# Reshaping a minibinder against cytochrome c

The surface our binder covers is a helix with a loop on either side, plus an arginine near the target's C-terminus. It mixes long, positively charged side chains with aromatic rings and prolines. The target is a cytochrome c from Hyphomicrobiales, and the binder is a 91-residue minibinder that meets it with strands and loops.

Target sequence: MMKFSALLFGALLVATPVTAQQPNRALILECMACHGDDGIAKDKDVPHLAGQSYDYLLRQMRNFQSGKRPHKEMKVMSRLMDDSEMQEIADYYSRLPRDPKS

Starting binder: MKPYPVKVIIDDGDDPGGSFAMAQISVSKRYVIEIELYKDENGNLKAEIVVQERNDPDDPESESWIIRSVVVKLESREEADELIELFKSLQ

Predicted starting complex, target first:
Amino acid sequence: MMKFSALLFGALLVATPVTAQQPNRALILECMACHGDDGIAKDKDVPHLAGQSYDYLLRQMRNFQSGKRPHKEMKVMSRLMDDSEMQEIADYYSRLPRDPKS
Amino acid sequence: MKPYPVKVIIDDGDDPGGSFAMAQISVSKRYVIEIELYKDENGNLKAEIVVQERNDPDDPESESWIIRSVVVKLESREEADELIELFKSLQ
Repeated sequence: MMKFSALLFGALLVATPVTAQQPNRALILECMACHGDDGIAKDKDVPHLAGQSYDYLLRQMRNFQSGKRPHKEMKVMSRLMDDSEMQEIADYYSRLPRDPKS
Repeated sequence: MKPYPVKVIIDDGDDPGGSFAMAQISVSKRYVIEIELYKDENGNLKAEIVVQERNDPDDPESESWIIRSVVVKLESREEADELIELFKSLQ
């Protein structure tokens, strides 16, 4: 059991936990590009999401996806998500404080 | 004649968990009232009344942020239809 050559051949030490990232991280980063990581958008034409209710956020994403609420950019973004991903995004932003400086 | 835009969205389709009518009414440079009619997942008719603050009060096309909202149950489809007619009249 003390043979390093066997351990290197097993390559277990190279199995860094690169895959330890949360499943939604790439998707959340796409949202943050416009809405901010704190839910405070920098562009006046992009709404802040911080602290908006879970149900409202989820309903609006579903509305954009279906076309019931027209919006060019959010229609594209919402169509990249399934319903469980929308639920995770709504959960993330609804938990953020509305004023990160309060 | 209204000094600020009124946006009305009415959808004939009826999906669970989605809206079928929404009005966004600018009541000043700063504040928007949004009223959304929807069915919840149990088929109950709801109205969400939302007070929003505009990101840039000097730009009426800038986006808004919810300050507060309240959800009420609508007692019938007829009550919802009366609200939809009101929304249409605001345009």

Every structure and outcome here is a computer prediction, untested by experiment. Each mutant is made from the best design so far and compared with it. Swaps are always in the binder, and only those that improve it are carried forward.

## The rim and the central helix

Problem: Binder D14, in a loop, has no steady contact with the target. In the model, does D14Y tighten or loosen the complex?

Solution: Neither; the modelled complex is about as tight as before. The tyrosine only grazes target K68, probably too lightly to matter.

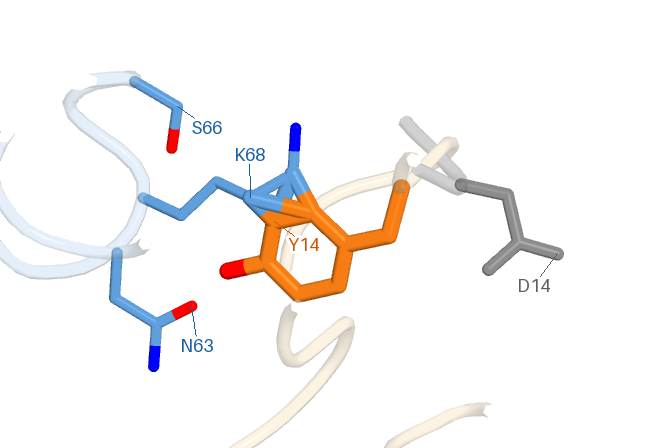
D14Y near target N63, S66 and K68, with the old side chain gray, the new one orange and target residues blue. Only one of the repeated predictions is pictured each time, with dashes for its possible hydrogen bonds; the text follows the consensus of the predictions, so the two can differ.

Problem: Binder I67, on strand 5, just brushes target R98. Is I67T a predicted improvement?

Solution: No, it's on par. Threonine brushes R98 too, suggesting that this position contributes little. Binder S19 loses its backbone hydrogen bond to target N63 without evident cost.

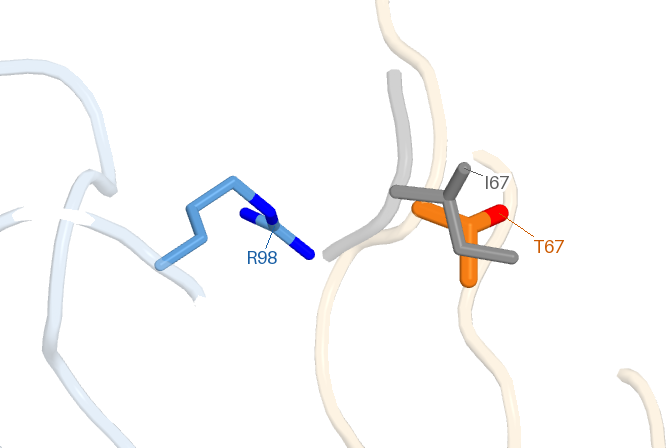
I67T beside target R98.

Problem: Binder E48, on strand 4, forms a salt bridge with R59 on the target's helix. Is the E48R mutant predicted to bind less well?

Solution: Yes, far less well, and the model cannot place it confidently on the target. The likely cause is that an attraction between opposite charges becomes a repulsion between arginines.

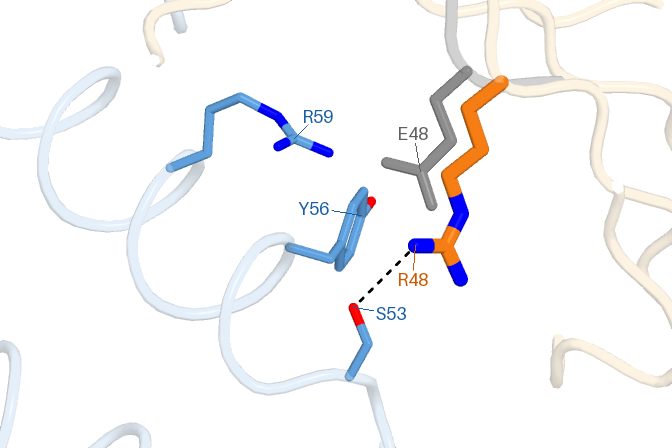
E48R with target S53, Y56 and R59.

Problem: Binder I66, on strand 5, rests against target Q52 and Y56, with backbone hydrogen bonds to target Q52 and R98. Is I66E likely to harm binding?

Solution: No, it is predicted to be neutral. Glutamate keeps those bonds and gives up Y56, but bonds to the backbone of target S53, while binder V50 moves against Y56. Gains and losses may cancel.

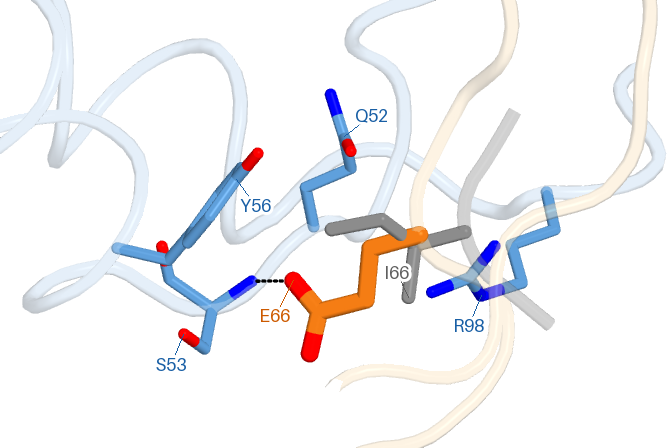
I66E among target Q52, S53, Y56 and R98.

Problem: Binder Y38, on strand 3, lies against target R59. Which way does predicted binding move with Y38Q?

Solution: Downward, and the binder's placement becomes uncertain. An aromatic ring offers arginine a broad, flat face, which glutamine probably cannot replace.

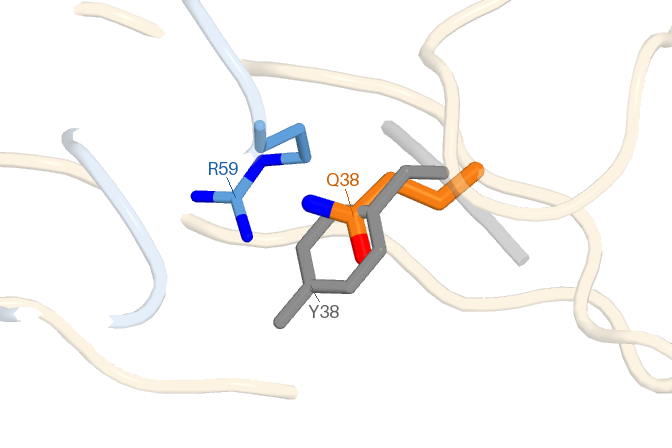
Y38Q beside target R59.

## Strand 5 and the binder's loops

Problem: Binder E63, in a loop, bonds backbone to backbone with target K44 and rests on target D45, V46 and P47. Does E63A tighten or loosen the modelled complex?

Solution: It tightens it, and this mutant becomes the best design so far. Alanine keeps the same contacts, while binder D15 slips off target K68 and binder W65 loses a bond to the backbone of target A50. The contacts don't explain the gain, though removing a negative charge near D45 may help.

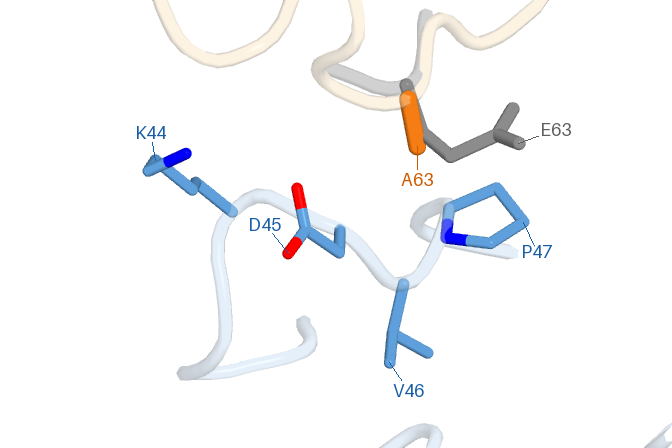
E63A against target K44, D45, V46 and P47.

Problem: Binder I66 now touches target Q52 and Y56, and its backbone bonds to target R98. Is I66L a predicted improvement?

Solution: No, it's on par. Leucine keeps these contacts and adds a backbone bond to target Q52. Similar size and greasiness probably make the two interchangeable.

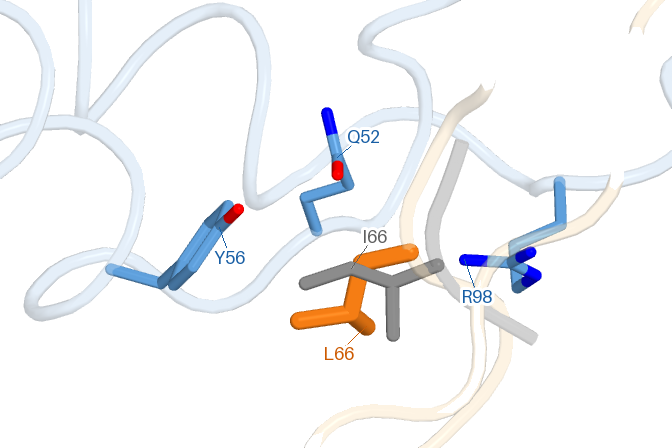
I66L with target Q52, Y56 and R98.

Problem: Take S19I, E34W, W65Q and I66Q together. Loop residue S19 now only skims target N63 and K68, and E34 on strand 3 hydrogen-bonds to and rests on target Y56. On strand 5, W65 spreads across target I40, H48, A50 and R98, while I66 sits as before. Is this mutant predicted to bind less well?

Solution: Yes, less well. Binder I19 makes a backbone bond to target K68, and Q66 adds bonds to target Q52 and S53. However, binder W34 leaves Y56 for target R69, and Q65 holds only H48. Losing the broad tryptophan surface or the Y56 bond could be responsible, but no swap is isolated.

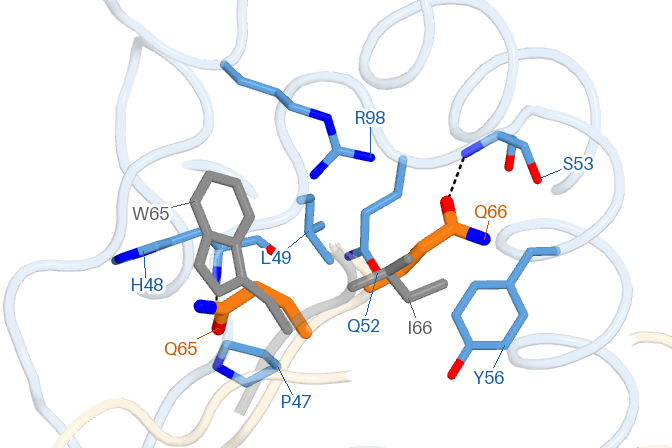
W65Q and I66Q near target H48, Q52, S53, Y56 and R98.

Problem: Now combine G13N, G18V, N55L and I66L. In the binder's loops, G13 has no steady contact, G18 grazes target K68, and N55 touches target K44 and H48, hydrogen-bonding to H48 and the backbone of K44 and V46. I66 still rests on target Q52 and Y56. Is the set likely to be harmful?

Solution: No, it is predicted to be beneficial, and all four swaps go forward. Binder N13 makes a backbone bond to target K68, and V18 settles against target R62 and K68. L55 keeps the packing without the hydrogen bonds, and L66 sits as isoleucine did. Since I66L alone was neutral, the loop swaps probably supply the gain, perhaps by covering the greasy stems of arginine and lysine.

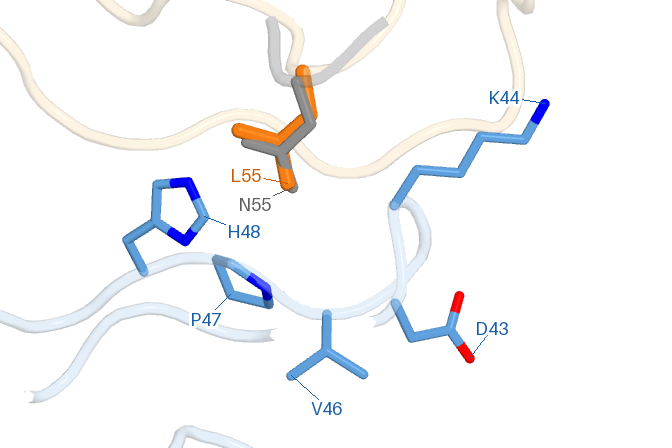
N55L beside target K44, V46 and H48.

Problem: Consider the loop swaps V18I, S19D, L55N and A63E. V18 leans on target R62 and K68, S19 hydrogen-bonds to target N63, L55 touches target K44 and H48, and A63 lies along target K44 to P47. Which way does predicted binding move?

Solution: Downward. Binder I18 and D19 make no steady contact, and binder D11 and N13 lose their salt bridge and backbone bond, respectively, to target K68. N55 regains bonds to the target's backbone, and E63 keeps alanine's contacts. The disturbed loop and the returning glutamate are both plausible causes.

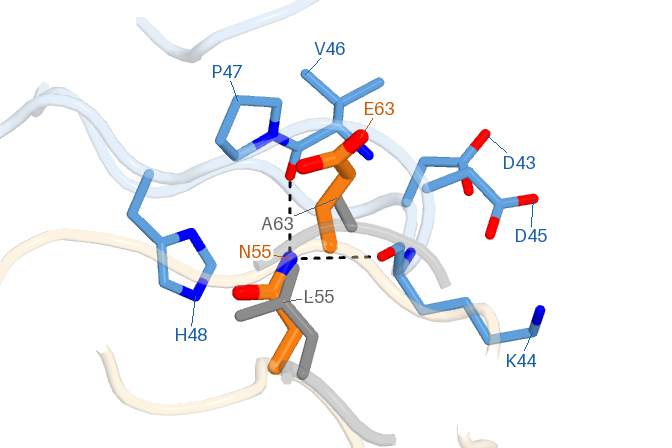
A63E and L55N along the target loop from D43 to H48.

Problem: Binder I67 still makes only glancing contact with target R98. Does I67V tighten or loosen the modelled complex?

Solution: Neither; it is about the same. Valine touches R98 just as lightly, and like threonine it keeps the branched shape that suits a strand.

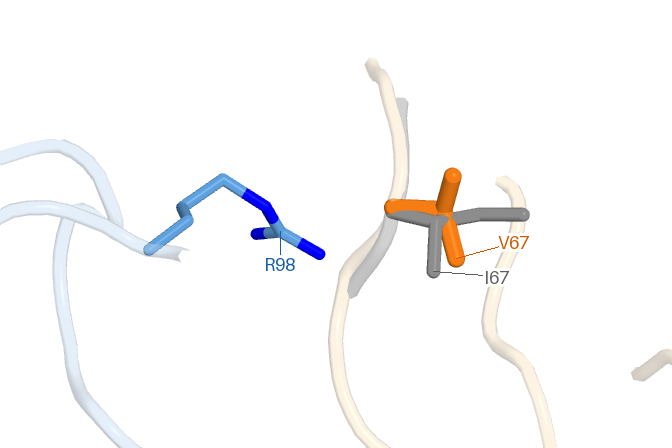
I67V beside target R98.

## The helix face and its flanking loops

Problem: Binder E36, on strand 3, lies against target R59, forms a salt bridge with it, and hydrogen-bonds to target Q60 and N63. Is E36W a predicted improvement?

Solution: No, it's a large step backward. Tryptophan rests on target Q60 and R69 but makes none of those polar links, and binder E34 loses its bond to target Y56. Bulk apparently cannot replace a well-placed charge.

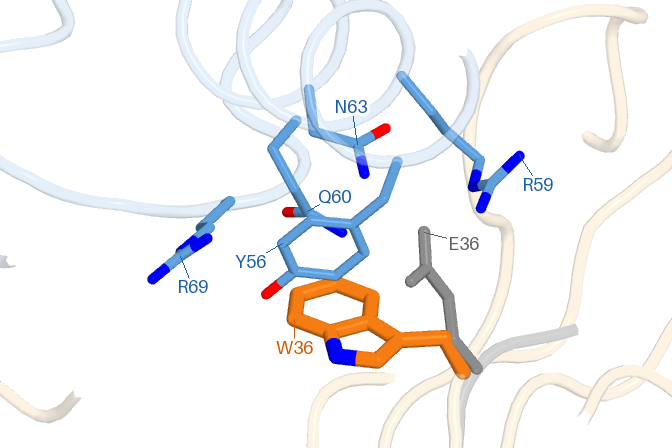
E36W among target Y56, R59, Q60, N63 and R69.

Problem: Combine K39E, L55N and L66R. K39, on strand 3, has no steady target contact, L55 touches target K44 and H48, and L66 rests on target Q52 and Y56. Is this mutant predicted to bind less well?

Solution: Yes, far less well. Binder E39 makes no steady contact either, and N55 recovers its hydrogen bonds. R66 keeps Y56 but brings a positive charge close to target R98. That repulsion is a reasonable suspect, since glutamate was tolerated here, but the swaps are not separated.

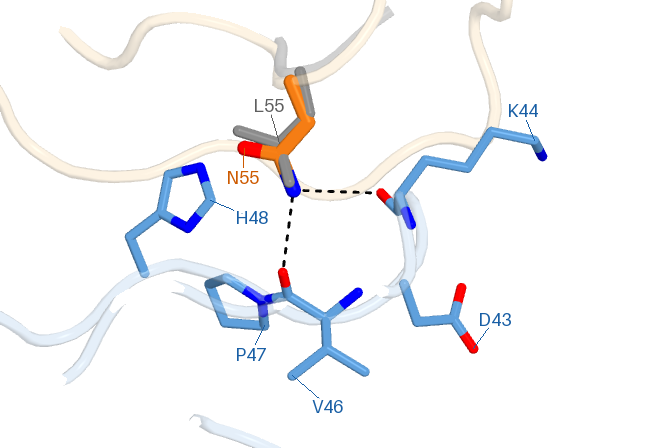
L55N near target K44, V46 and H48.

Problem: Take N13Y, S19T and M22A. N13 makes a backbone bond to target K68, S19 bonds to target N63, and M22, on strand 2, skims target Q60 and N63. Is the set likely to be harmful?

Solution: Yes, it is predicted to be harmful. T19 keeps serine's bonds, but Y13 only grazes K68 and A22 has no steady contact. Binder I9, E34 and E36 also lose contacts with target P70, Y56 and R59, respectively, so the cost may be spread across the interface.

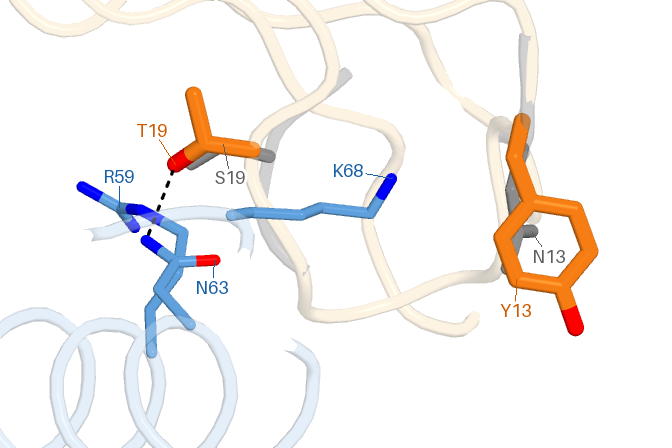
S19T and N13Y with target R59, N63 and K68.

Problem: Consider I9E, D15E and Q24N. I9, on strand 1, rests on target K68 and P70, loop residue D15 has no steady contact, and Q24, on strand 2, brushes target R69. Which way does predicted binding move?

Solution: Upward, and all three swaps go forward. E9 keeps only P70, while E15 and N24 make no steady contact, so the contacts leave the gain unexplained. Extra negative charge near target K68 and R69 is one possibility.

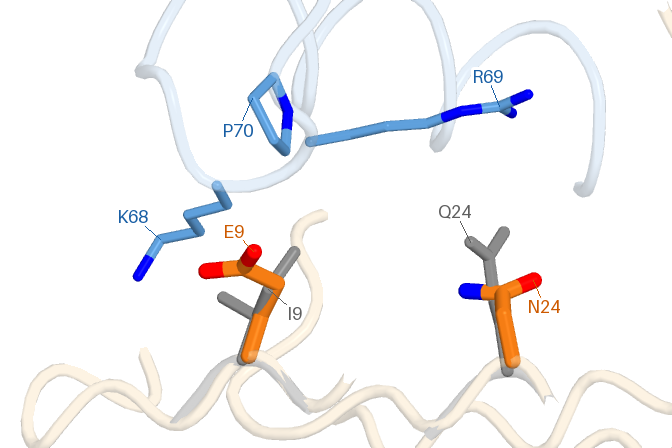
I9E and Q24N near target K68, R69 and P70.

Problem: Binder S62, in a loop, sits against target K44. Does S62Y tighten or loosen the modelled complex?

Solution: It loosens it greatly. Tyrosine still touches K44, but binder D56 loses its contact with that lysine and binder D59 its salt bridge to it. The large ring probably crowds its neighbours away.

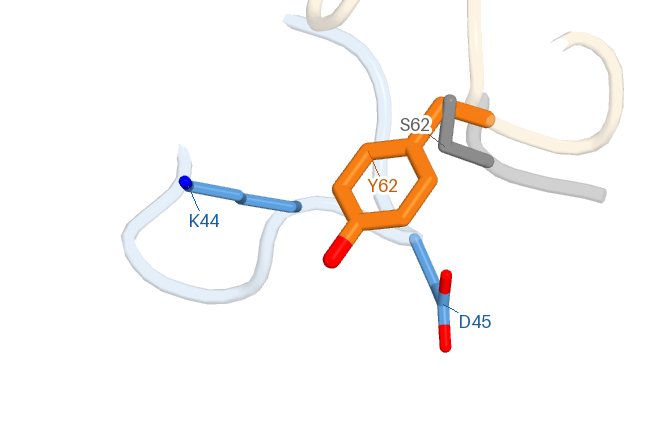
S62Y beside target K44 and D45.

Problem: Combine E9L, E36D, Y38W and E48P. E9 rests on target P70, while E36, Y38 and E48 surround target R59, with E36 also bonding to target Q60 and N63. Is this a predicted improvement?

Solution: No, it's a large step backward. L9 and W38 keep their packing. The shorter D36 keeps its salt bridge but no longer reaches Q60 or N63. P48 loses its salt bridge, and proline fits poorly in a strand. These losses probably matter, though their shares are unknown.

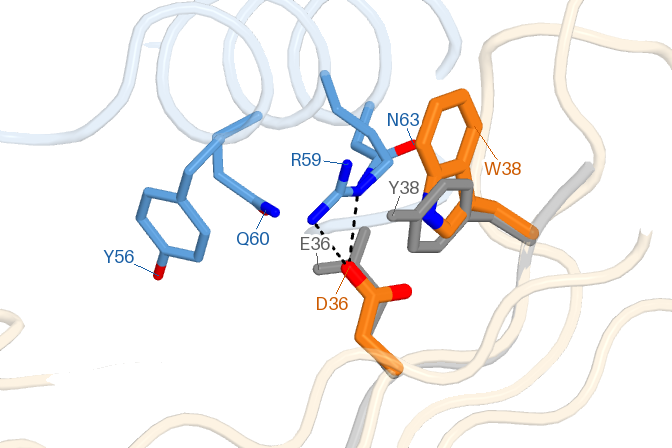
E36D and Y38W facing target Y56, R59, Q60 and N63.

## What this target wants

The best design overall carries I9E, G13N, D15E, G18V, Q24N, N55L, E63A and I66L. It is predicted to bind far better than the start, with a confidently modelled interface.

Final binder: MKPYPVKVEIDDNDEPGVSFAMANISVSKRYVIEIELYKDENGNLKAEIVVQERLDPDDPESASWLIRSVVVKLESREEADELIELFKSLQ

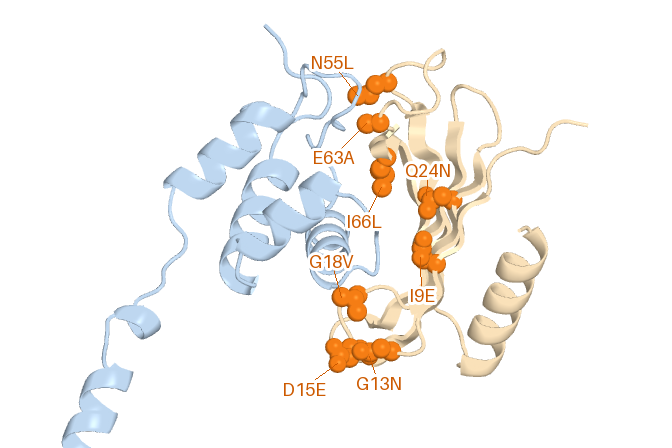
The final complex, with the target pale blue, the binder pale orange and the side chains that differ from the start as orange spheres.

Above all, the predictions favor surrounding target R59 with glutamates at binder positions 36 and 48 and an aromatic ring at 38. Along the target's K44 loop, they favor small residues at binder positions 62 and 63, leaving room for binder D59 to pair with the lysine.

With less certainty, because these swaps came in groups, they favor binder N13, V18 and S19 against target R62, N63 and K68, binder E34 at target Y56, and binder L55 and W65 around target H48. Binder position 66 accepts isoleucine, leucine or glutamate, and positions 14 and 67 tolerate the swaps tried.

The predictions argue against positive charge facing target R59, and probably R98, against bulky rings at binder positions 36 and 62, and against trading the ring at 38 for glutamine.